The target was a Dabb family protein from Alphaproteobacteria.

Target sequence: MSFRHITLVRFKPELTEAERLAYATAVIALHRDKGREVAAAPNVGSGPNHYDFAATVDFPDEAAFRAYIASPEHKAYVENFGKPMVDQLAVIQQII

Starting nanobody, numbered sequentially along the chain: EVQLVESGGGLVQAGGSLRLSCVASGITSANYAYAWYRQPPGNERDWVATIFLGNTFYADSVKGRFTVSRDNAKNTLYLQMNSLEPEDTATYYCWDYKHRIWGQGTLVTVSS

The two are predicted to dock like this:
């Protein structure tokens, strides 16, 4: 069983495509460095309720997810990428 | 007050190498993410490379030729540029992701 964390992101409107790529790159690297399964990509759909980007990360269990949330790496990610770049955020967690 | 100061730009022949430096002052941390961008004449700024928590990332156009690194003791970010091409001609800027500030830029001209 895996503990799946899914994040939907709407970027601040002033972000360029290069800045959006940097965000995606940081998310992927942050989790791959720890050996986690990560899938992250921009939205390619259209419609009134679409977000700009989604990331899915699988943790071995809830304890591993909570350790990540409390980690210095997560705090650094929030301070350098999250707060400066994200306008709206939606999250869910699933047991798979 | 956070400031970034780039240096090391100049004129270089195609195929040559150059190392750029960016000194960060004010509030700094090993945990802060930094990037190099470049602005070719008459064009928008393009992302070149990012360094974050020991990880480095590169635009496809520079991958294999450029290397970003940092010396935390000196609060200095480096860009080693090898196998330079005329298309690499640009003003190079460093960028602080947390504070969203630019340096003043340093000009690199690659001649044929």
């Amino acid at each position: 069983m895996s503990f799946r964390h899914i994040t939907l992101v709407r970027f601040k409107p002033e972000l360029t495509e290069a800045e959006r790529l940097a965000y995606a790159t940081a998310v992927i690297a942050l989790h791959r460095d720890k050996g986690r399964e990560v899938a992250a990509a921009p939205n390619v759909g259209s419609g009134p309720n679409h977000y700009d980007f989604a990331a899915t990360v699988d943790f071995p269990d809830e304890a591993a997810f909570r350790a990540y949330i409390a980690s210095p790496e997560h705090k650094a990610y929030v301070e350098n990428f999250g707060k400066p770049m994200v306008d709206q955020l939606a999250v869910i967690q699933q047991i798979i | 007050e956070v400031q970034l100061v780039e240096s090391g730009g100049g004129l270089v022949q195609a195929g040559g190498s150059l190392r750029l430096s960016c000194v960060a002052s004010g509030i700094t941390s090993a945990n802060y993410a930094y990037a190099w961008y470049r602005q070719p004449p008459g064009n928008e700024r393009d992302w070149v490379a990012t360094i974050f928590l020991g990880n480095t990332f590169y635009a496809d156009s520079v991958k294999g030729r450029f290397t970003v690194s940092r010396d935390n003791a000196k609060n200095t970010l480096y860009l080693q540029m090898n196998s330079l091409e005329p298309e690499d001609t640009a003003t190079y800027y460093c960028w602080d992701y947390k504070h969203r500030i630019w340096g003043q830029g340093t000009l690199v001209t690659v001649s044929s």

However plausible, the structures and binding effects described here were computed, not measured.

## Variant 1: Tyr97Arg

With Tyr97Arg in the nanobody's CDR3, the modelled interface deteriorated. The tyrosine had rested against the target's Ala22, Asn80, Phe81 and Met85, whereas the arginine variant could not be placed reliably. A flexible, charged side chain was probably a poor substitute for a ring on this largely nonpolar patch. The starting nanobody remained the working design.

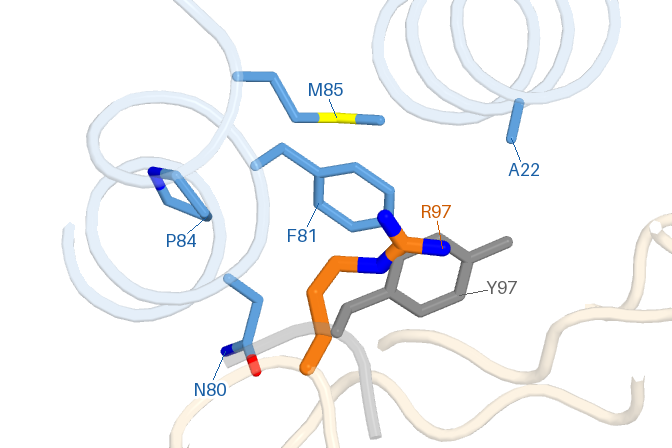
Tyr97Arg near Ala22, Asn80, Phe81 and Met85, with the old side chain gray, the new one orange and target residues blue. Here and below, any dashes link polar atoms that lie close in one sampled model; the text goes by what most predictions agree on, which may be fewer bonds.

## Variant 2: Tyr32Asp

Tyr32Asp, in CDR1, greatly improved the modelled interface and entered the working design. The tyrosine had only grazed the target's Asn80, while aspartate lay against it and formed a hydrogen bond, despite the like charge of the target's Glu79 nearby.

Elsewhere, nanobody Phe52 reached target Ala26, Asn55 hydrogen-bonded to target Asp33, and Lys98 settled against Glu79. Nanobody Asn31 lost its backbone hydrogen bond to Asn80, and Leu53 left target Ala76. The smaller residue may have let the whole binding face seat better.

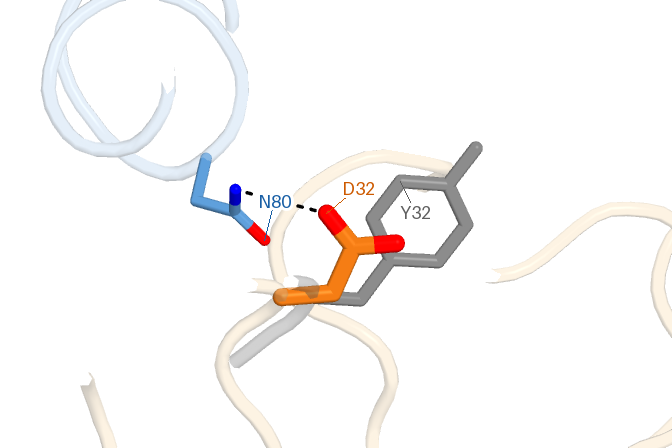
Tyr32Asp beside the target's Asn80.

## Variant 3: Asn31Asp/Phe52Leu/Lys98Arg/Arg100Thr

Under Asn31Asp/Phe52Leu/Lys98Arg/Arg100Thr, the modelled interface deteriorated sharply, leaving no trustworthy pose. In the working design, Asn31 made only glancing contact, but Phe52 in CDR2 met the target's Ala26, Ala76, Tyr77 and Phe81. In CDR3, Lys98 and Arg100 formed salt bridges to target Glu79 and Glu19, respectively. Removing the ring and Arg100's charge could both have hurt, though no single mutation could be blamed.

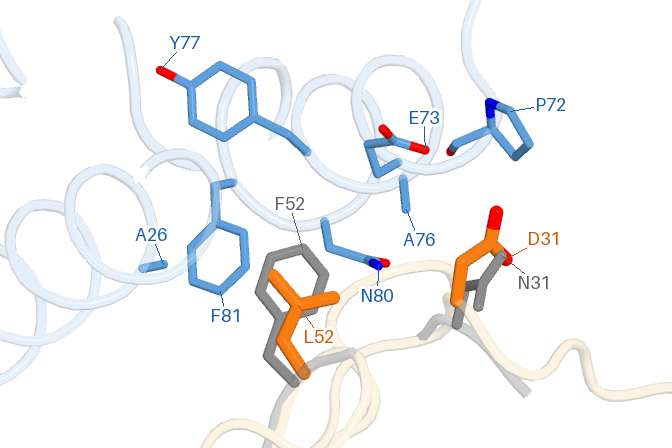
Phe52Leu and Asn31Asp, with target residues including Ala26, Ala76, Tyr77, Asn80 and Phe81.

## Variant 4: Lys98Tyr

The modelled interface deteriorated with Lys98Tyr. Tyrosine still lay against the target's Glu79 and Asn80 and added a backbone hydrogen bond to Asn80, but the salt bridge to Glu79 disappeared. Nanobody Asp32 also loosened its packing against Asn80. Beside an acidic target residue, positive charge appeared to be worth more than a ring, so Lys98 stayed.

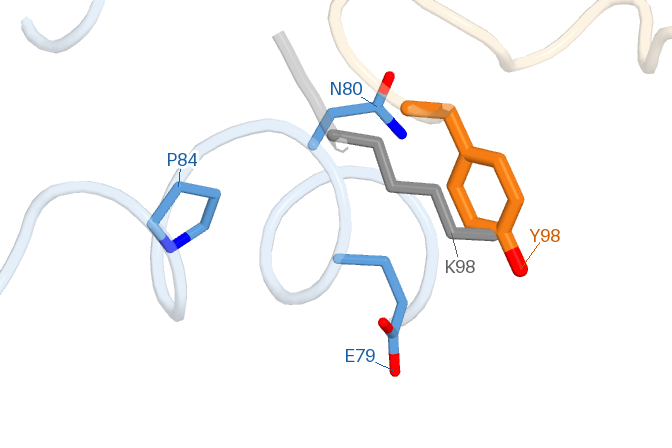
Lys98Tyr with the target's Glu79, Asn80 and Pro84.

## Variant 5: Tyr97Val

Tyr97Val made the modelled interface deteriorate. Valine kept the target's Asn80 and Phe81 but no longer reached Ala22 or Met85. The nanobody's framework Trp47 gained target Ala22 and Thr25, and Phe52 traded Ala26 for Asn80, while Asp32 lost its hold on Asn80. A short nonpolar side chain seemed unable to span the patch that tyrosine covered.

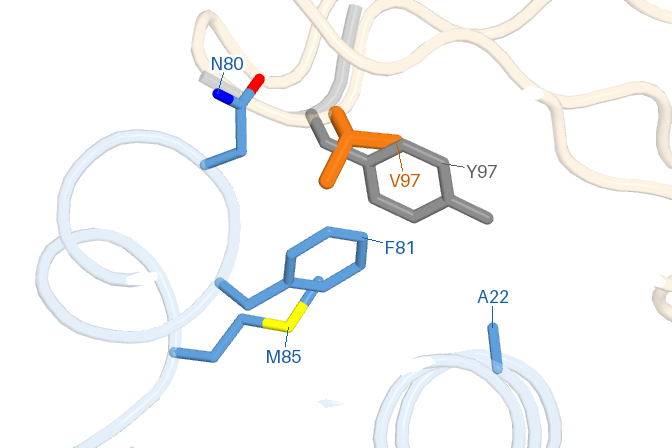
Tyr97Val among the target's Ala22, Asn80, Phe81 and Met85.

## Variant 6: Tyr97Ile

Tyr97Ile produced a large deterioration in the modelled interface. Of the tyrosine's partners on the target, isoleucine retained only Phe81. Nanobody Asp32 let go of target Asn80, although Asn31 and Phe52 gained contact with it. Isoleucine is larger than valine yet fared worse, suggesting that shape mattered here as well as size and hydrophobicity. Tyr97 was kept.

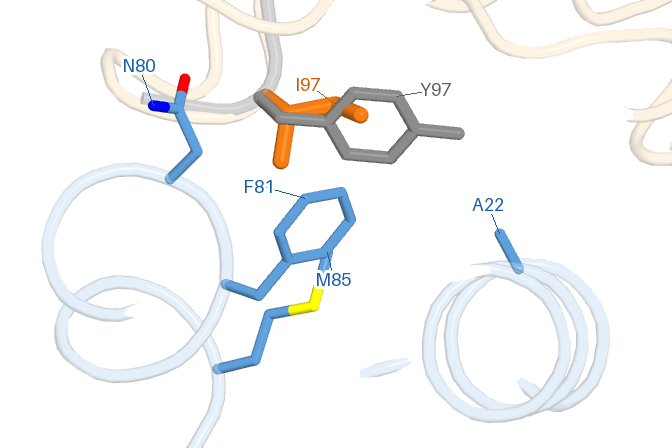
Tyr97Ile with the target's Ala22, Asn80, Phe81 and Met85.

## Variant 7: Arg100Lys

After Arg100Lys, the modelled interface deteriorated. Lysine preserved the contact with the target's Pro84, but lost the salt bridge to Glu19 and came close to the target's own positively charged Lys12. Arginine's longer reach and broad guanidinium group probably suited Glu19 better. Conserving a charge did not conserve its interaction, and Arg100 stayed.

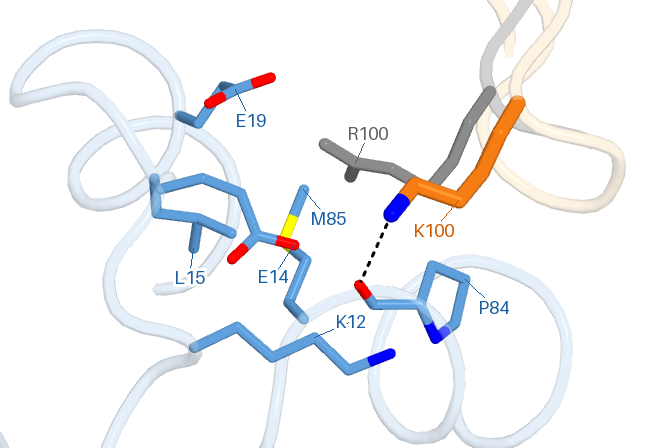
Arg100Lys with target residues including Lys12, Glu19 and Pro84.

## Variant 8: Asn31Lys/Phe57Tyr/Tyr97Trp/Lys98Ser

Asn31Lys/Phe57Tyr/Tyr97Trp/Lys98Ser caused the modelled interface to deteriorate severely, and no dependable arrangement emerged. Nanobody Phe57, in CDR2, had rested on the target's Thr25 and Ala29. Serine at 98 could not replace the salt bridge to target Glu79, and tryptophan at 97 may have crowded the patch around target Phe81. These remained possibilities, since the mutations came together.

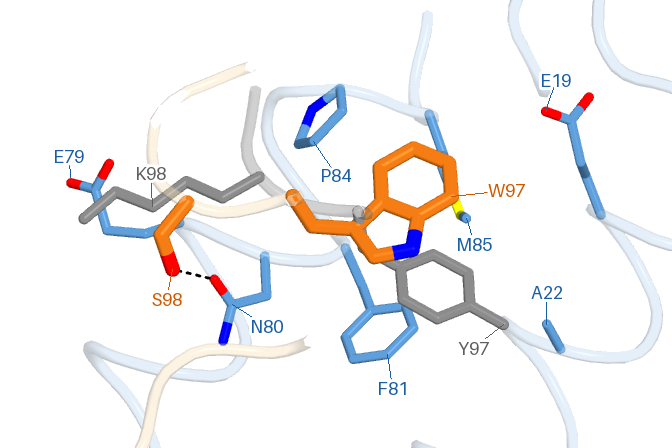
Tyr97Trp and Lys98Ser, with target residues including Ala22, Glu79, Asn80, Phe81 and Met85.

## Variant 9: Ala30Gly/Phe52Trp/Leu53Arg/Tyr97Phe

A large deterioration of the modelled interface followed Ala30Gly/Phe52Trp/Leu53Arg/Tyr97Phe. Nanobody Ala30 had no consistent target contact, Leu53 lay against target Glu73, and Phe52 and Tyr97 both met target Phe81. Arginine near Glu73 might have offered a salt bridge, but the variant had no credible pose in which to check this. The cause of the decline was unresolved.

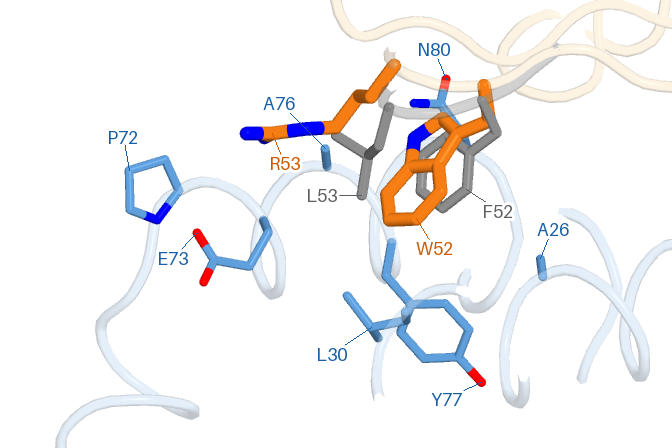
Phe52Trp and Leu53Arg, with target residues including Ala26, Glu73, Ala76 and Tyr77.

## Variant 10: Phe52Ile

With Phe52Ile, the modelled interface deteriorated greatly. Isoleucine held on to the target's Ala76 and Phe81 but lost Ala26 and Tyr77. Nanobody Asp32 also parted from target Asn80, and Asn55 from target Ala29, and new contacts from Asn31, Trp47 and Leu53 did not compensate. A flat ring probably bridged these helical surfaces better than a branched side chain could.

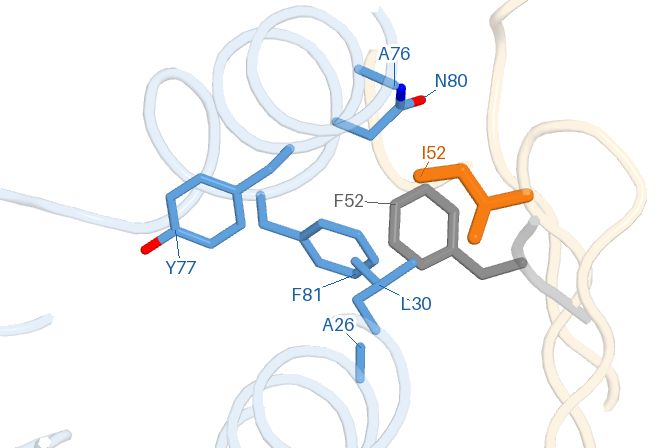
Phe52Ile with target residues including Ala26, Ala76, Tyr77 and Phe81.

## Variant 11: Ala33Met/Leu53Pro/Phe57Trp/Arg100Trp

The modelled interface deteriorated heavily under Ala33Met/Leu53Pro/Phe57Trp/Arg100Trp, and the nanobody's position became uncertain. Its Ala33, in CDR1, had sat against the target's Asn80 and Phe81, with a backbone hydrogen bond to Asn80. Methionine may have been too bulky there, proline may have distorted CDR2, and Trp100 lacked the charge to pair with target Glu19. Their effects could not be separated.

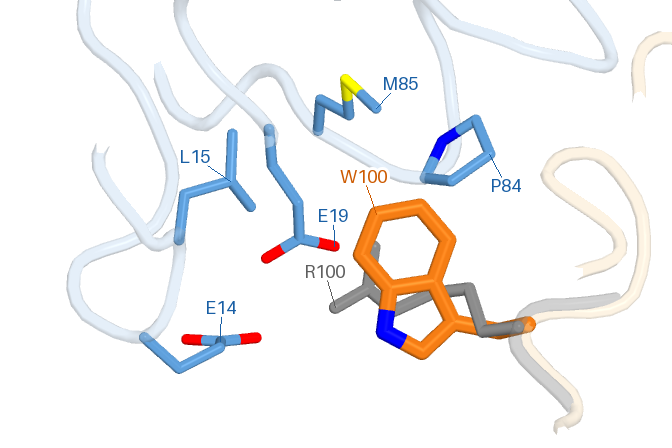
Arg100Trp, with the variant laid onto the earlier design's pose, near the target's Leu15, Glu19, Pro84 and Met85.

## Variant 12: Phe52Trp

On its own, Phe52Trp led the modelled interface to deteriorate sharply. Tryptophan kept the target's Ala26, Ala76, Tyr77 and Phe81 and added Leu30, but nanobody Asp32 lost its hydrogen bond and packing with target Asn80. The larger ring may have disturbed the neighboring fit, though the contacts did not fully explain so large a decline. Phe52 remained in the working design.

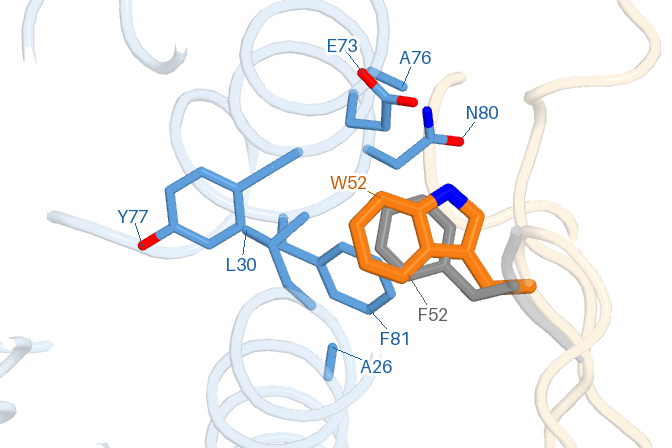
Phe52Trp with target residues including Ala26, Leu30, Ala76, Tyr77 and Phe81.

## Variant 13: Asn55His/Phe57Asn

Asn55His/Phe57Asn, both in CDR2, improved the modelled interface and were carried forward. His55 kept the target's Ala29 and lay against Asp33 in place of the earlier hydrogen bond. Asn57 retained target Thr25 but gave up Ala29, and nanobody Asp32 no longer pressed against target Asn80. These changes were mostly losses and offered no clear explanation for the gain.

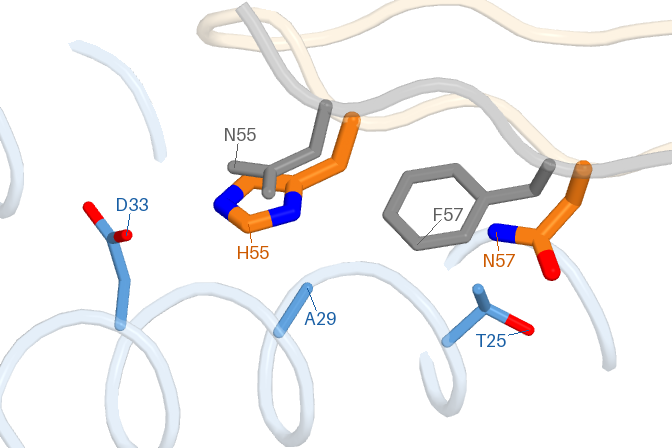
Asn55His and Phe57Asn beside the target's Thr25, Ala29 and Asp33.

## Variant 14: Tyr97Phe/Arg100Trp

With Tyr97Phe/Arg100Trp came a large deterioration of the modelled interface. Phe97 kept the tyrosine's partners on the target. Trp100 spread across target Leu15, Glu19, Pro84 and Met85, but made no salt bridge. Losing that bridge would fit the result with lysine at 100, although removing the hydroxyl at 97 could also have mattered. Neither mutation was kept.

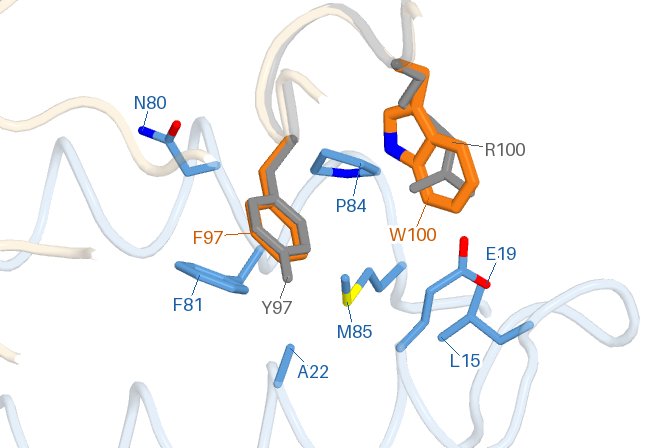
Tyr97Phe and Arg100Trp, with target residues including Leu15, Glu19, Phe81, Pro84 and Met85.

## Variant 15: Asp32Glu/Lys98Thr

Asp32Glu/Lys98Thr made the modelled interface deteriorate markedly, with no convincing bound pose. Nanobody Asp32 had hydrogen-bonded to target Asn80 close to target Glu79, which Lys98 held in a salt bridge. Lengthening the acidic side chain while removing the positive one may have left repulsion unbalanced around Glu79.

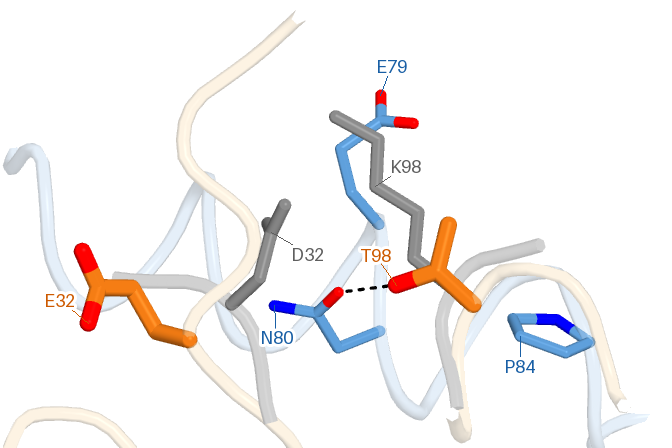
Lys98Thr and Asp32Glu near the target's Glu79, Asn80 and Pro84.

## Variant 16: Leu53Tyr/Arg100Ile

For Leu53Tyr/Arg100Ile, the modelled interface deteriorated greatly, and the complex could not be predicted reliably. Nanobody Leu53 had touched target Glu73, where tyrosine would need more room. Isoleucine at 100 might have suited target Pro84 but could not pair with Glu19. Either change could have contributed, and the working design was unchanged.

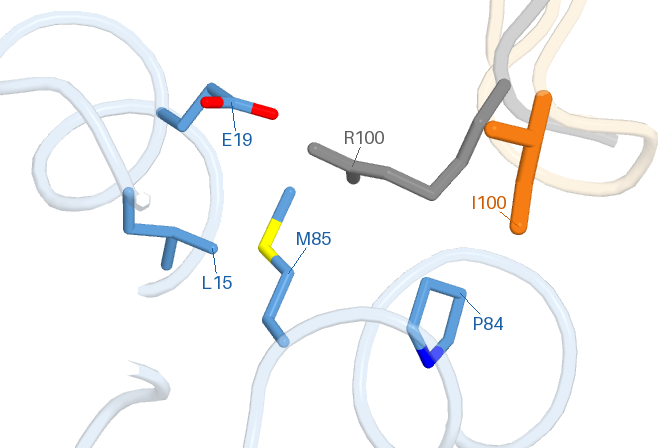
Arg100Ile, with the variant laid onto the earlier design's pose, beside the target's Leu15, Glu19, Pro84 and Met85.

## Variant 17: Tyr34Arg/His55Thr/Asn57Phe/His99Arg

The modelled interface improved with Tyr34Arg/His55Thr/Asn57Phe/His99Arg, which became the working design. Thr55 met the target's Ala29 and Leu30 and hydrogen-bonded to Asp33, a natural fit for a side chain bearing both a methyl and a hydroxyl. The restored Phe57 covered target Thr25, Ala26 and Ala29. Nanobody positions 34 and 99 had no consistent target contact before or after.

Framework Tyr37 also reached target Ala18 and Glu19, and Asn31 regained its backbone hydrogen bond to target Asn80. Asp32 lost its own bond to Asn80 but escaped the like charge of Glu79, while Phe52 left Ala26. The CDR2 changes offered the most visible explanation, though no mutation was tested alone.

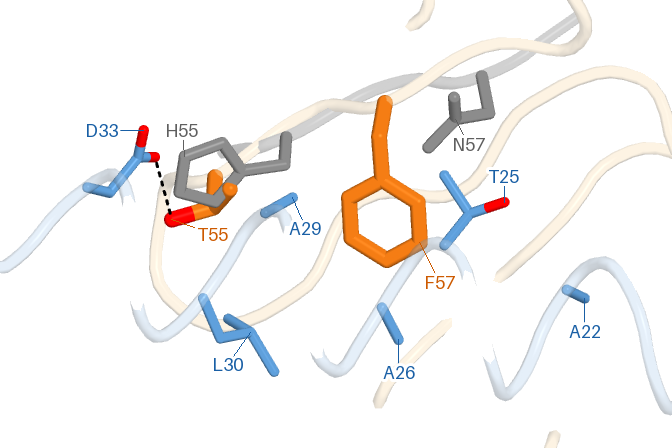
His55Thr and Asn57Phe, with target residues including Thr25, Ala26, Ala29, Leu30 and Asp33.

## Variant 18: Asn31Lys/Thr55Ser/Phe57Trp/Tyr97Ser

Following Asn31Lys/Thr55Ser/Phe57Trp/Tyr97Ser, the modelled interface deteriorated steeply. Lys31 lost the backbone hydrogen bond to the target's Asn80. Ser55 still bonded to target Asp33 but, lacking the methyl, left Ala29 and Leu30, while Trp57 lost Ala26. Ser97 exchanged packing against target Asn80, Phe81 and Met85 for a hydrogen bond to Asn80's backbone. The widespread loss of packing probably outweighed that bond and a new salt bridge from Arg100 to target Glu14.

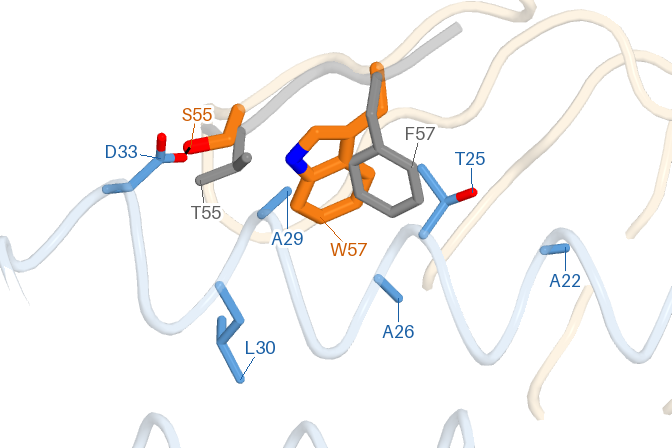
Phe57Trp and Thr55Ser, with target residues including Thr25, Ala26, Ala29, Leu30 and Asp33.

## What the predictions favored

Variant 17 was the best overall, with a confidently modelled interface greatly improved over the start. Its net mutations were Tyr32Asp/Tyr34Arg/Asn55Thr/His99Arg.

Final sequence: EVQLVESGGGLVQAGGSLRLSCVASGITSANDARAWYRQPPGNERDWVATIFLGTTFYADSVKGRFTVSRDNAKNTLYLQMNSLEPEDTATYYCWDYKRRIWGQGTLVTVSS

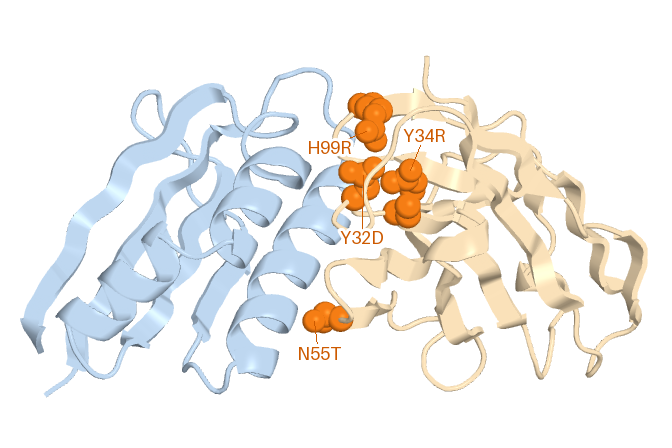
The final complex, with the target pale blue, the nanobody pale orange and side chains that differ from the start as orange spheres.

The predictions favored well-fitted aromatic rings around the target's Phe81: nanobody Phe52 toward Ala76 and Tyr77, and Tyr97 toward Met85. Target Asn80 took backbone hydrogen bonds from nanobody Asn31 and the small Ala33. Aspartate was preferred to tyrosine at 32, although its own hydrogen bond did not persist.

Along the target helix from Ala18 to Asp33, the best design used framework Tyr37 and Trp47, a ring at 57, and Thr55 for both packing and hydrogen bonding. Support for positions 55 and 57 came only from combined mutations, and Asn57 also appeared in an improved variant. The target's acidic residues favored well-placed positive partners, Lys98 for Glu79 and Arg100 for Glu19.

The predictions argued against branched side chains at 52 or 97, arginine at 97, tryptophan at 52, and giving up either salt bridge, even for broader contact or another residue of the same charge.